# Interface variants of a nanobody against DegV protein DR_1986

The target was the DegV domain-containing protein DR_1986 from Deinococcus radiodurans. The site comprised an exposed β-strand, the loops at either end and the neighbouring helices.

Target sequence: MSIAIVTDSTSDLTPEHLAALGVTGVPLYVLFEGQLYQDGVQLSARQLVEGVRAGKAIPSTSQPSPAEFAQAYAQALEHADEVLSLHISGQLSGTVGSARLAAQEFGGRVTVVDTHTVTLGLGLQVLRAAELVRAGQSVPQIVQTLERVYPQADLRFTVDTLDFLRLNGRIGGASALLGGLLNIKPLLVVRGGRVDAGGRVRGQKKALADLAEHVRRYVSQHGGARVAFLATVGGEEDRAAVRAQLSDLHFQDMGDHEIGAVVTVHAGPGAVGVALEPLSA

Starting nanobody (VHH): EVKLVESGGGLVQPGGSLRLSCAASGFTFSKFLMGWYRQTPGKQRDLVADITWEGSTKYGDSVKGRFTISRDNTKNTVYLQMNSLKPEDTAVYYCARGSKMYDLYKGFDFDHWGQGTQVTVSS

This is the structural model for those sequences.
């Protein structure tokens, strides 16, 4: 019984990484200046940020169509018996809804998962699912494992401004951080599949220290961690600074990752974060 | 068209046994999670048991050790063996098909339901 994995471009795993795993990525779209661009295919995160900085219009995003998912599933089923399809939170995007509609056409051979997360929160779930497929687990066994991991997984980040989240309608509970105090940096989490407030600190240096301290606490509480470091374009030095604060700590290093164009539309340039999972499942 | 047809309900004395069956058609039965729910008037449906297509089972706390769910993929049928029945088990019992949609926060959902079969446990 062979299982193909399908995900969407908000996993922020590169096409090369997905190809190495044998995983299919379905791109979402960026709408910019009246044109639609496939995430990571027709528009990179750097190209998006350059366009926004040039004073062009505010971008938005859209999900893949059910037809695009149906095509991906049909192609995957040419060489696999089942599809496991893992997606960005349904609270953040209609992507999982499109996947669900497409899956109905395949007689129960496609199982769709709302992961309730995004970016490398989703990417770590995809990596774990690929590991479990190679270990010979069935689709129900894989989903059961992901259900055990999810409550212990974290995605924590800071953004330069809440404006991108607010303007694109994904600010969620982080709206509690709007307003006021000079030099207060928001700390954000993904909770219940939505962006939520994770706290406030004074200044960028303390925000980066909070991210690093969160990793330390997590490793202590769980006896280890799988850790991915994330940034949108413009946050790369800050990502390196968070990693540098953890050079004495032992964890499974899942690497540095660039957040792709679709997620950058919502997070803005200069964002930095960490994605965490327990070491064993 | 997806159909789920329950049978085997009835009136039974406390301490007795009953076996429910649910005949399924209109879909590839062996690819779906199946479950039994029950409902008393004025209350929400409660999980009695479910079973994955590979055979893994889950039970509601009030029925553990007394009820057994099973499936026969060659007959497209899911069963509920109910032993040591109590008056509190009186309800309409529904067969349900799990959707192929999983939500890592909420769990999975059921997308089709049978018409139900009445089980009455009274002295």
């Amino acid at each position: 019984m062979s299982i193909a994995i399908v995900t969407d471009s908000t996993s922020d795993l590169t096409p090369e990484h997905l190809a190495a795993l044998g995983v299919t990525g379905v791109p979402l779209y960026v709408l910019f200046e009246g044109q639609l661009y496939q995430d990571g295919v027709q528009l990179s995160a750097r190209q998006l940020v350059e366009g926004v900085r040039a004073g062009k219009a505010i971008p938005s995003t859209s999900q893949p169509s059910p037809a695009e998912f149906a095509q991906a599933y049909a192609q995957a089923l040419e060489h696999a018996d089942e599809v496991l399809s893992l997606h960005i939170s349904g609270q953040l995007s209609g992507t999982v809804g499109s996947a669900r509609l497409a899956a109905q056409e395949f007689g129960g051979r496609v199982t769709v998962v709302d992961t309730h997360t995004v970016t490398l929160g989703l990417g770590l779930q995809v990596l774990r699912a690929a590991e479990l497929v190679r270990a010979g687990q069935s689709v129900p066994q894989i989903v059961q494992t992901l259900e055990r991991v999810y409550p212990q997984a974290d995605l924590r980040f800071t953004v330069d401004t809440l404006d991108f989240l607010r303007l694109n309608g994904r600010i969620g509970g982080a709206s509690a951080l709007l307003g006021g105090l000079l030099n207060i940096k928001p700390l954000l989490v993904v909770r219940g599949g939505r962006v939520d407030a994770g706290g406030r600190v004074r200044g960028q240096k303390k925000a980066l220290a909070d991210l690093a301290e969160h990793v330390r606490r997590y490793v202590s509480q769980h006896g280890g961690a799988r850790v991915a470091f994330l940034a949108t374009v413009g946050g790369e030095e800050d990502r390196a600074a968070v990693r540098a604060q953890l050079s004495d700590l032992h964890f499974q290093d899942m690497g540095d990752h660039e957040i792709g164009a679709v997620v950058t539309v919502h997070a803005g340039p200069g964002a930095v974060g960490v994605a965490l999972e327990p070491l064993s499942a | 068209e997806v159909k789920l047809v329950e049978s085997g309900g009835g009136l039974v004395q406390p301490g007795g046994s009953l076996r429910l069956s649910c005949a399924a058609s209109g879909f590839t039965f062996s690819k779906f999670l199946m479950g039994w729910y029950r409902q008393t008037p004025g209350k929400q449906r409660d999980l009695v048991a479910d079973i994955t297509w590979e055979g893994s089972t889950k039970y509601g706390d009030s029925v553990k050790g007394r009820f057994t769910i099973s499936r026969d993929n060659t007959k497209n049928t899911v069963y509920l063996q109910m032993n040591s029945l109590k008056p509190e088990d009186t309800a309409v019992y529904y067969c349900a098909r799990g959707s192929k949609m999983y939500d890592l926060y909420k769990g999975f959902d059921f997308d089709h339901w049978g018409q139900g079969t009445q089980v009455t446990v009274s002295s």

Residues are numbered sequentially along each chain, without an antibody numbering scheme. All structures and outcomes came from computational prediction, and none was measured.

In the starting model, binder CDR3 residues K100, Y102 and L104 formed backbone hydrogen bonds with target strand residues V112 and D114. CDR1 lay against target G108, and CDR2 against target S138, V139 and P140. Each round was built on, and compared with, the best design up to that point, called the parent. All swaps refer to the binder.

## 1. W53I + Y102H

W53I + Y102H was predicted to be deleterious, and the parent was kept. Binder W53 in CDR2 had rested on target V139 and P140, while binder Y102 in CDR3 covered target T111, V113 and V143. The variant could not be placed reliably. Both swaps reduced side-chain size and may have weakened this packing, but their effects could not be separated.

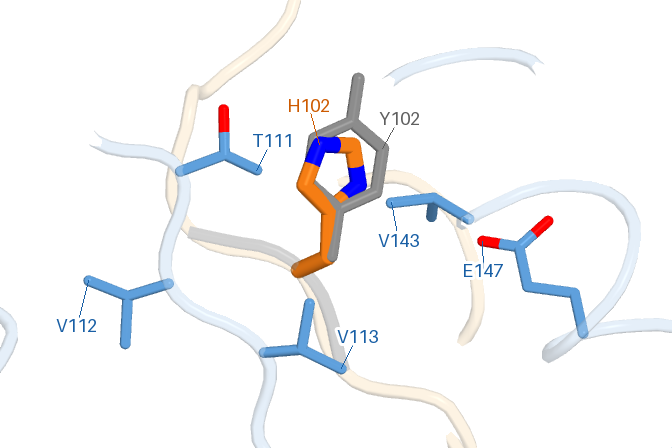
Y102H near target T111, V113, V143 and E147, with the old side chain in gray, the new one in orange and target residues in blue. Throughout, dashed lines are the polar contacts of just the one model drawn; the text goes by what most predictions agree on, which may be fewer bonds.

## 2. M101F + L104I

With M101F + L104I, the modelled interface improved greatly, and the variant became the parent. Binder F101 met the same target residues as the methionine (V96, R100, V112 and D114), where a rigid ring may have filled the space better. Binder I104 kept the backbone bond to target D114 and the contacts with T115, L146 and Y150, exchanging V113 and E147 for H116.

Further along CDR3, binder F108 now reached target T111 and V143, and binder D109 formed a salt bridge with target R100. Neither swap could be credited alone.

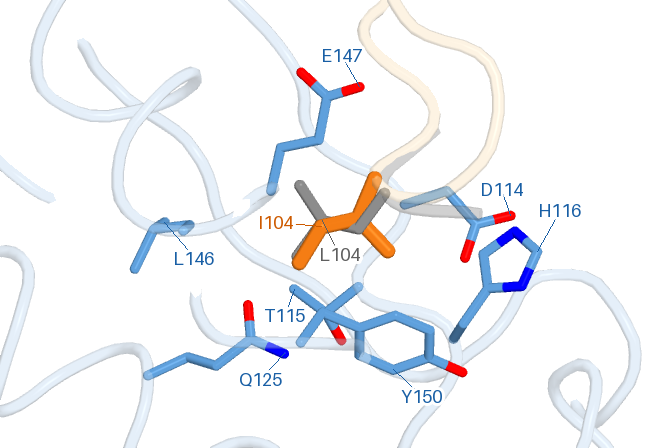
L104I among target D114, T115, H116, L146, E147 and Y150.

## 3. I104L + D109N

The calculation strongly disfavored I104L + D109N, which was discarded. In the parent, binder I104 sat against target T115, H116, L146 and Y150, and binder D109 paired with target R100. The variant had no dependable binding geometry. Altered branching at 104, loss of the charge at 109, or both may have been responsible, although leucine had been accommodated in the starting design.

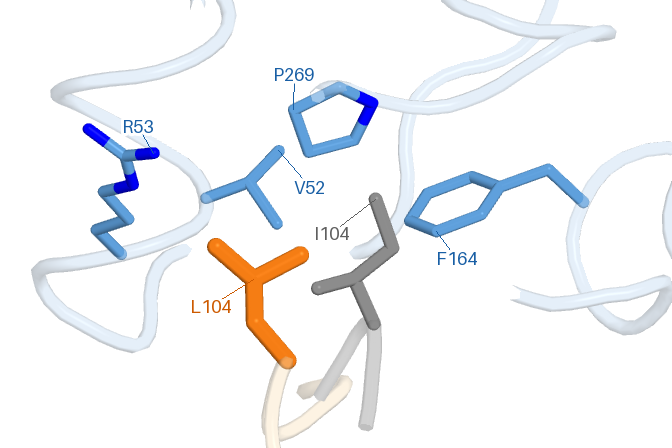
I104L, with the parent superimposed on the new pose, near target V52, R53, F164 and P269.

## 4. K100T

K100T was predicted to be neutral and was not carried forward. Threonine at this CDR3 position lost the lysine's hydrogen bond to the target G108 backbone and its contact with V110, but still touched G108 and paired with V112. Small shifts elsewhere included a new contact between binder F32 and target G107. The lysine's hydrogen bond therefore seemed dispensable here.

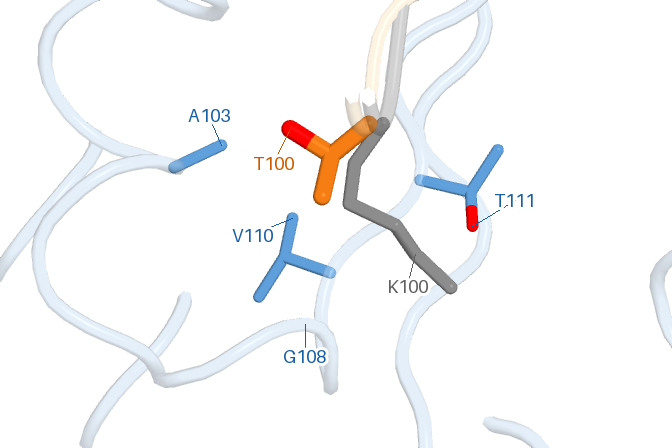
K100T beside target G108, V110 and T111.

## 5. Y102F

Y102F left predicted binding about the same, so tyrosine stayed. Binder F102 preserved the backbone bonds to target V112 and D114 and the packing against V113, V143 and E147, but lacked the hydroxyl that had bonded to E147. This suggested that the ring and main chain mattered more than the polar tip.

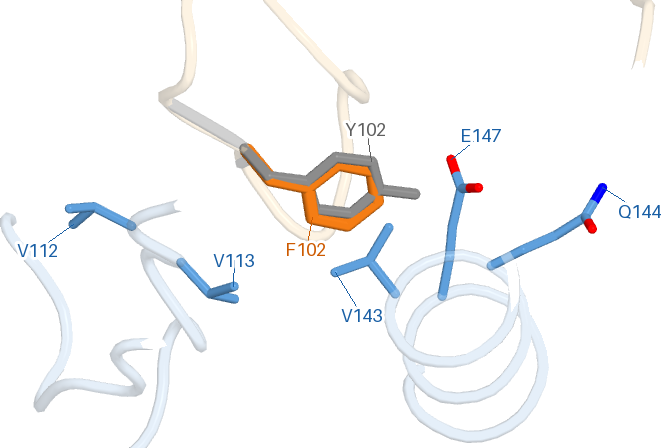
Y102F with target V112, V113, V143 and E147.

## 6. S56T

The calculation was indifferent to S56T, and the parent was unchanged. Neither serine nor threonine at this CDR2 position made a persistent contact with the target, so the added methyl group probably had nothing to engage.

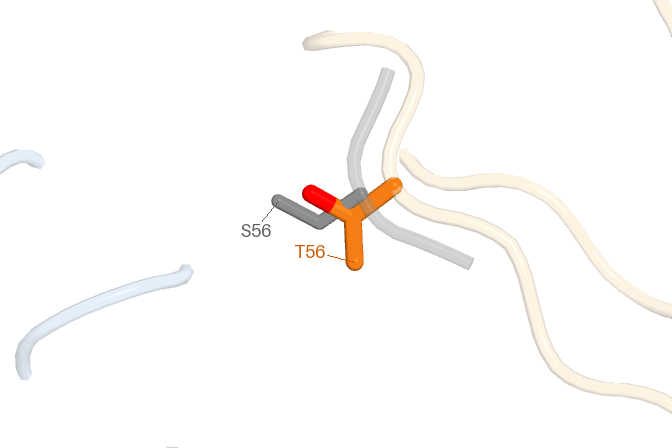
S56T, with no target residue near enough to be drawn.

## 7. S56D

S56D was predicted to improve binding and was carried forward. Whereas serine had made no stable contact, binder D56 just grazed target P140 and Q141. Nearby, binder E54 traded its hydrogen bond to target S138 for a packing contact. The grazed residues lie near the start of a helix, where negative charge is often favorable, but such slight contacts did not establish the cause.

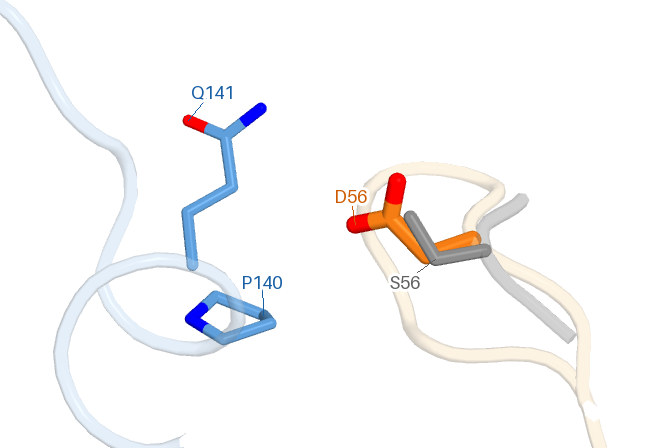
S56D near target P140 and Q141.

## 8. K100N

K100N made the nanobody much less likely to bind, by the model, and was dropped. Binder K100 had lain along target G108, V110 and T111, with hydrogen bonds to the backbones of G108 and V112. With asparagine, no trustworthy complex emerged. Shortening alone was an unlikely cause, since threonine had been tolerated. Asparagine's lower preference for extended backbones may have disturbed the strand pairing.

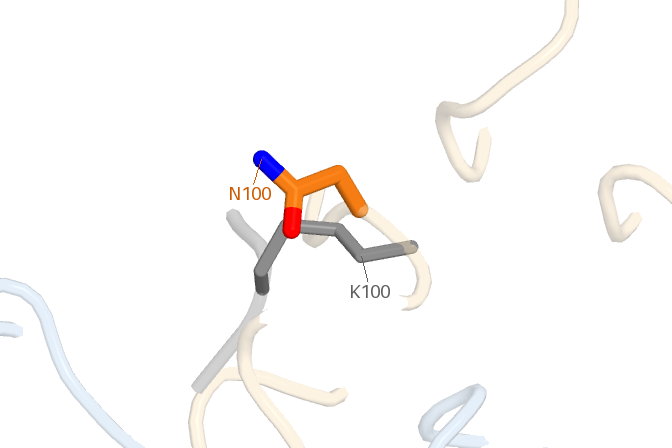
K100N, with the parent overlaid on the new pose and no target residue within drawing distance.

## 9. K100I

K100I was predicted to be strongly deleterious, and lysine was retained. The variant's position on the target was uncertain, so the fate of the contacts with target G108 through V112 could not be read. Isoleucine is β-branched like the tolerated threonine, but is larger and wholly nonpolar, which may have suited the exposed backbone of the target loop poorly.

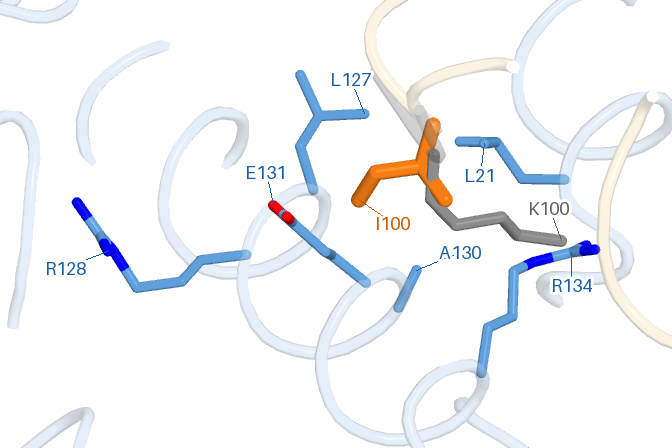
K100I, with the parent aligned to the new pose, near target L21, L127, R128, E131 and R134.

## 10. F108I

After F108I, the modelled interface was neither better nor worse, and the parent stood. Binder F108 in CDR3 had leaned on target T111 and V143, whereas isoleucine made no lasting contact. Binder Y102 picked up target T111 while losing its hydrogen bonds to V143 and E147, and binder I104 gained target V113 and E147. This repacking may have offset the missing ring.

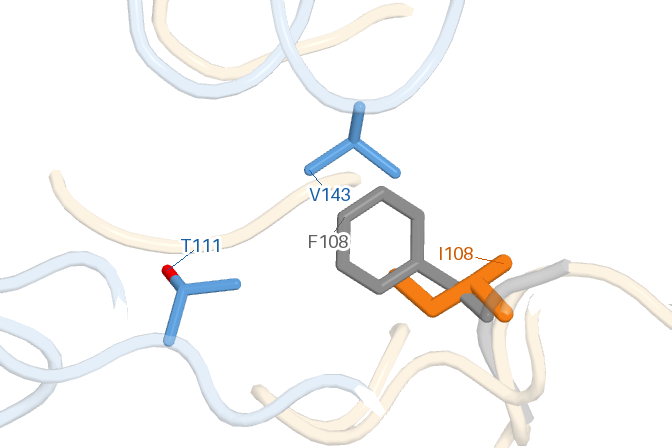
F108I with target T111 and V143.

## 11. K100Q

The calculation favored K100Q, which entered the parent. Binder Q100 kept the hydrogen bond to the target G108 backbone and the pairing with V112, while giving up contact with V110 and T111. No new contact explained the gain. Glutamine offers a long hydrogen-bond donor without lysine's charge, which might cost less to bury.

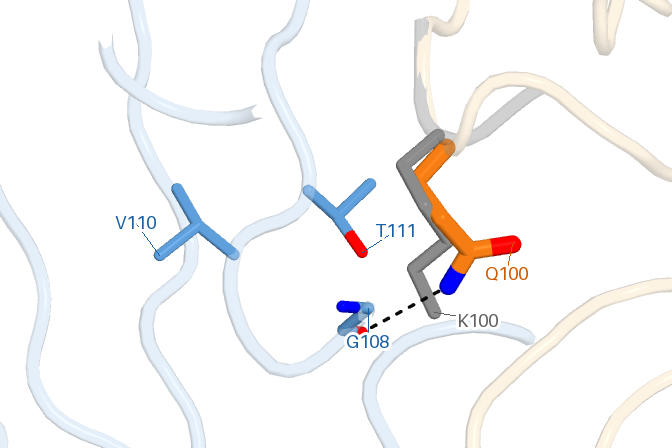
K100Q next to target G108, V110 and T111.

## 12. Q100I + Y102H

With Q100I + Y102H, the modelled interface deteriorated sharply, and neither swap was kept. Binder Q100 had bonded to target G108 and V112, and binder Y102 to target V112, D114 and E147. The variant could not be positioned with confidence. Isoleucine at 100 had been damaging by itself in round 9, so this result said little about histidine at 102.

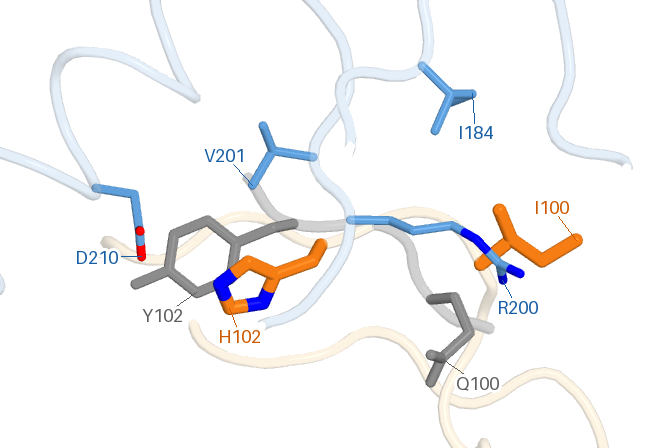
Q100I + Y102H, with the parent superimposed on the new pose, near target I184, R200, V201 and D210.

## 13. K31R + F32Y

K31R + F32Y in CDR1 was predicted to be slightly beneficial and became the parent. Binder Y32 kept the ring contacts with target G107 and G108 and added a hydrogen bond to the G108 backbone. Binder R31 stayed on target G108 and also reached R109, bringing two positive charges close together. Either new interaction could have supplied the small gain.

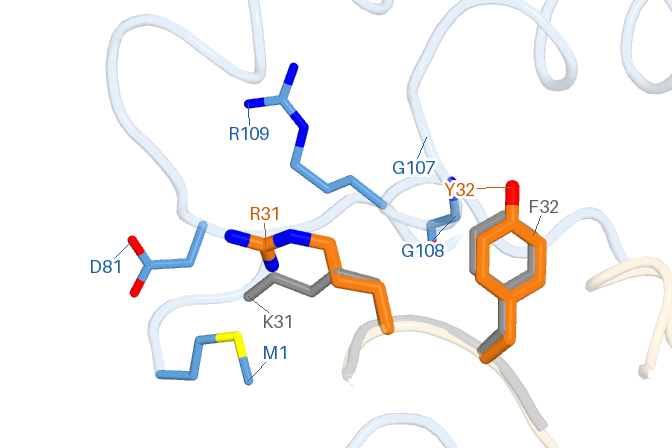
K31R + F32Y near target M1, D81, G107, G108 and R109.

## 14. Y32F

The reversal Y32F was neutral by the calculation, and the parent kept tyrosine. Binder F32 still covered target G107 and G108, whose lack of side chains lets a ring approach closely, but lost the hydrogen bond. That bond thus appeared to contribute little. The result hinted at a role for binder R31 in the previous round, although that gain was too slight to assign firmly.

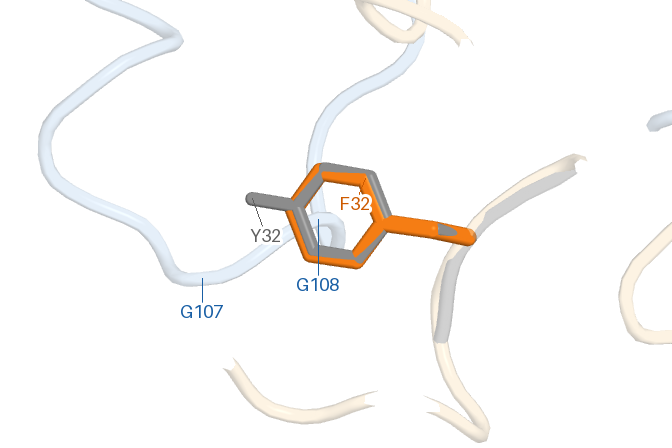
Y32F against target G107 and G108.

## 15. D109Q

D109Q was about as likely to bind as the parent, by the model, and was not adopted. This CDR3 swap removed the salt bridge to target R100 and left the glutamine without a steady partner, while binder R31 gained contacts with target M1 and D81. The salt bridge seemed nonessential, making charge loss alone a doubtful explanation for round 3.

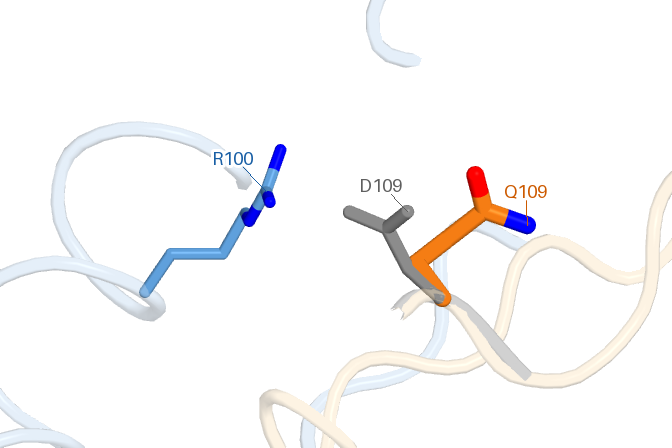
D109Q beside target R100.

## The final design and what the target favors

The best design was the parent from round 13, carrying K31R + F32Y + S56D + K100Q + M101F + L104I. Its interface was modelled with confidence, and it was predicted to bind far better than the starting nanobody.

Final sequence: EVKLVESGGGLVQPGGSLRLSCAASGFTFSRYLMGWYRQTPGKQRDLVADITWEGDTKYGDSVKGRFTISRDNTKNTVYLQMNSLKPEDTAVYYCARGSQFYDIYKGFDFDHWGQGTQVTVSS

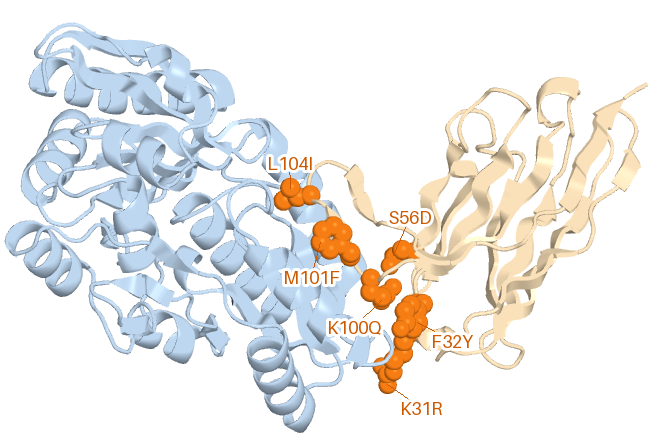
The final complex, with the target in pale blue, the binder in pale orange and side chains that differ from the start as orange spheres.

The predictions favored a CDR3 that paired its backbone with target V112 and D114 through binder positions 100, 102 and 104, with hydrophobic side chains on both sides of that strand. Binder F101 and I104 together gave the largest gain, the first facing target V96 and R100, the second L146 and Y150. Binder position 102 accepted tyrosine or phenylalanine against target V113 and V143. At binder position 100, glutamine was preferred, and lysine and threonine were tolerated.

Around this core, the favored binder placed an aromatic residue at 32 on the target's glycine pair, W53 on target V139 and P140, and aspartate at 56 near the start of that helix. The binder's hydroxyls at 32 and 102, ring at 108 and charge at 109 could each be removed with little predicted effect.

The calculations argued most clearly against asparagine or isoleucine at binder position 100. They also disfavored W53I + Y102H and I104L + D109N, although none of those four swaps was tested alone.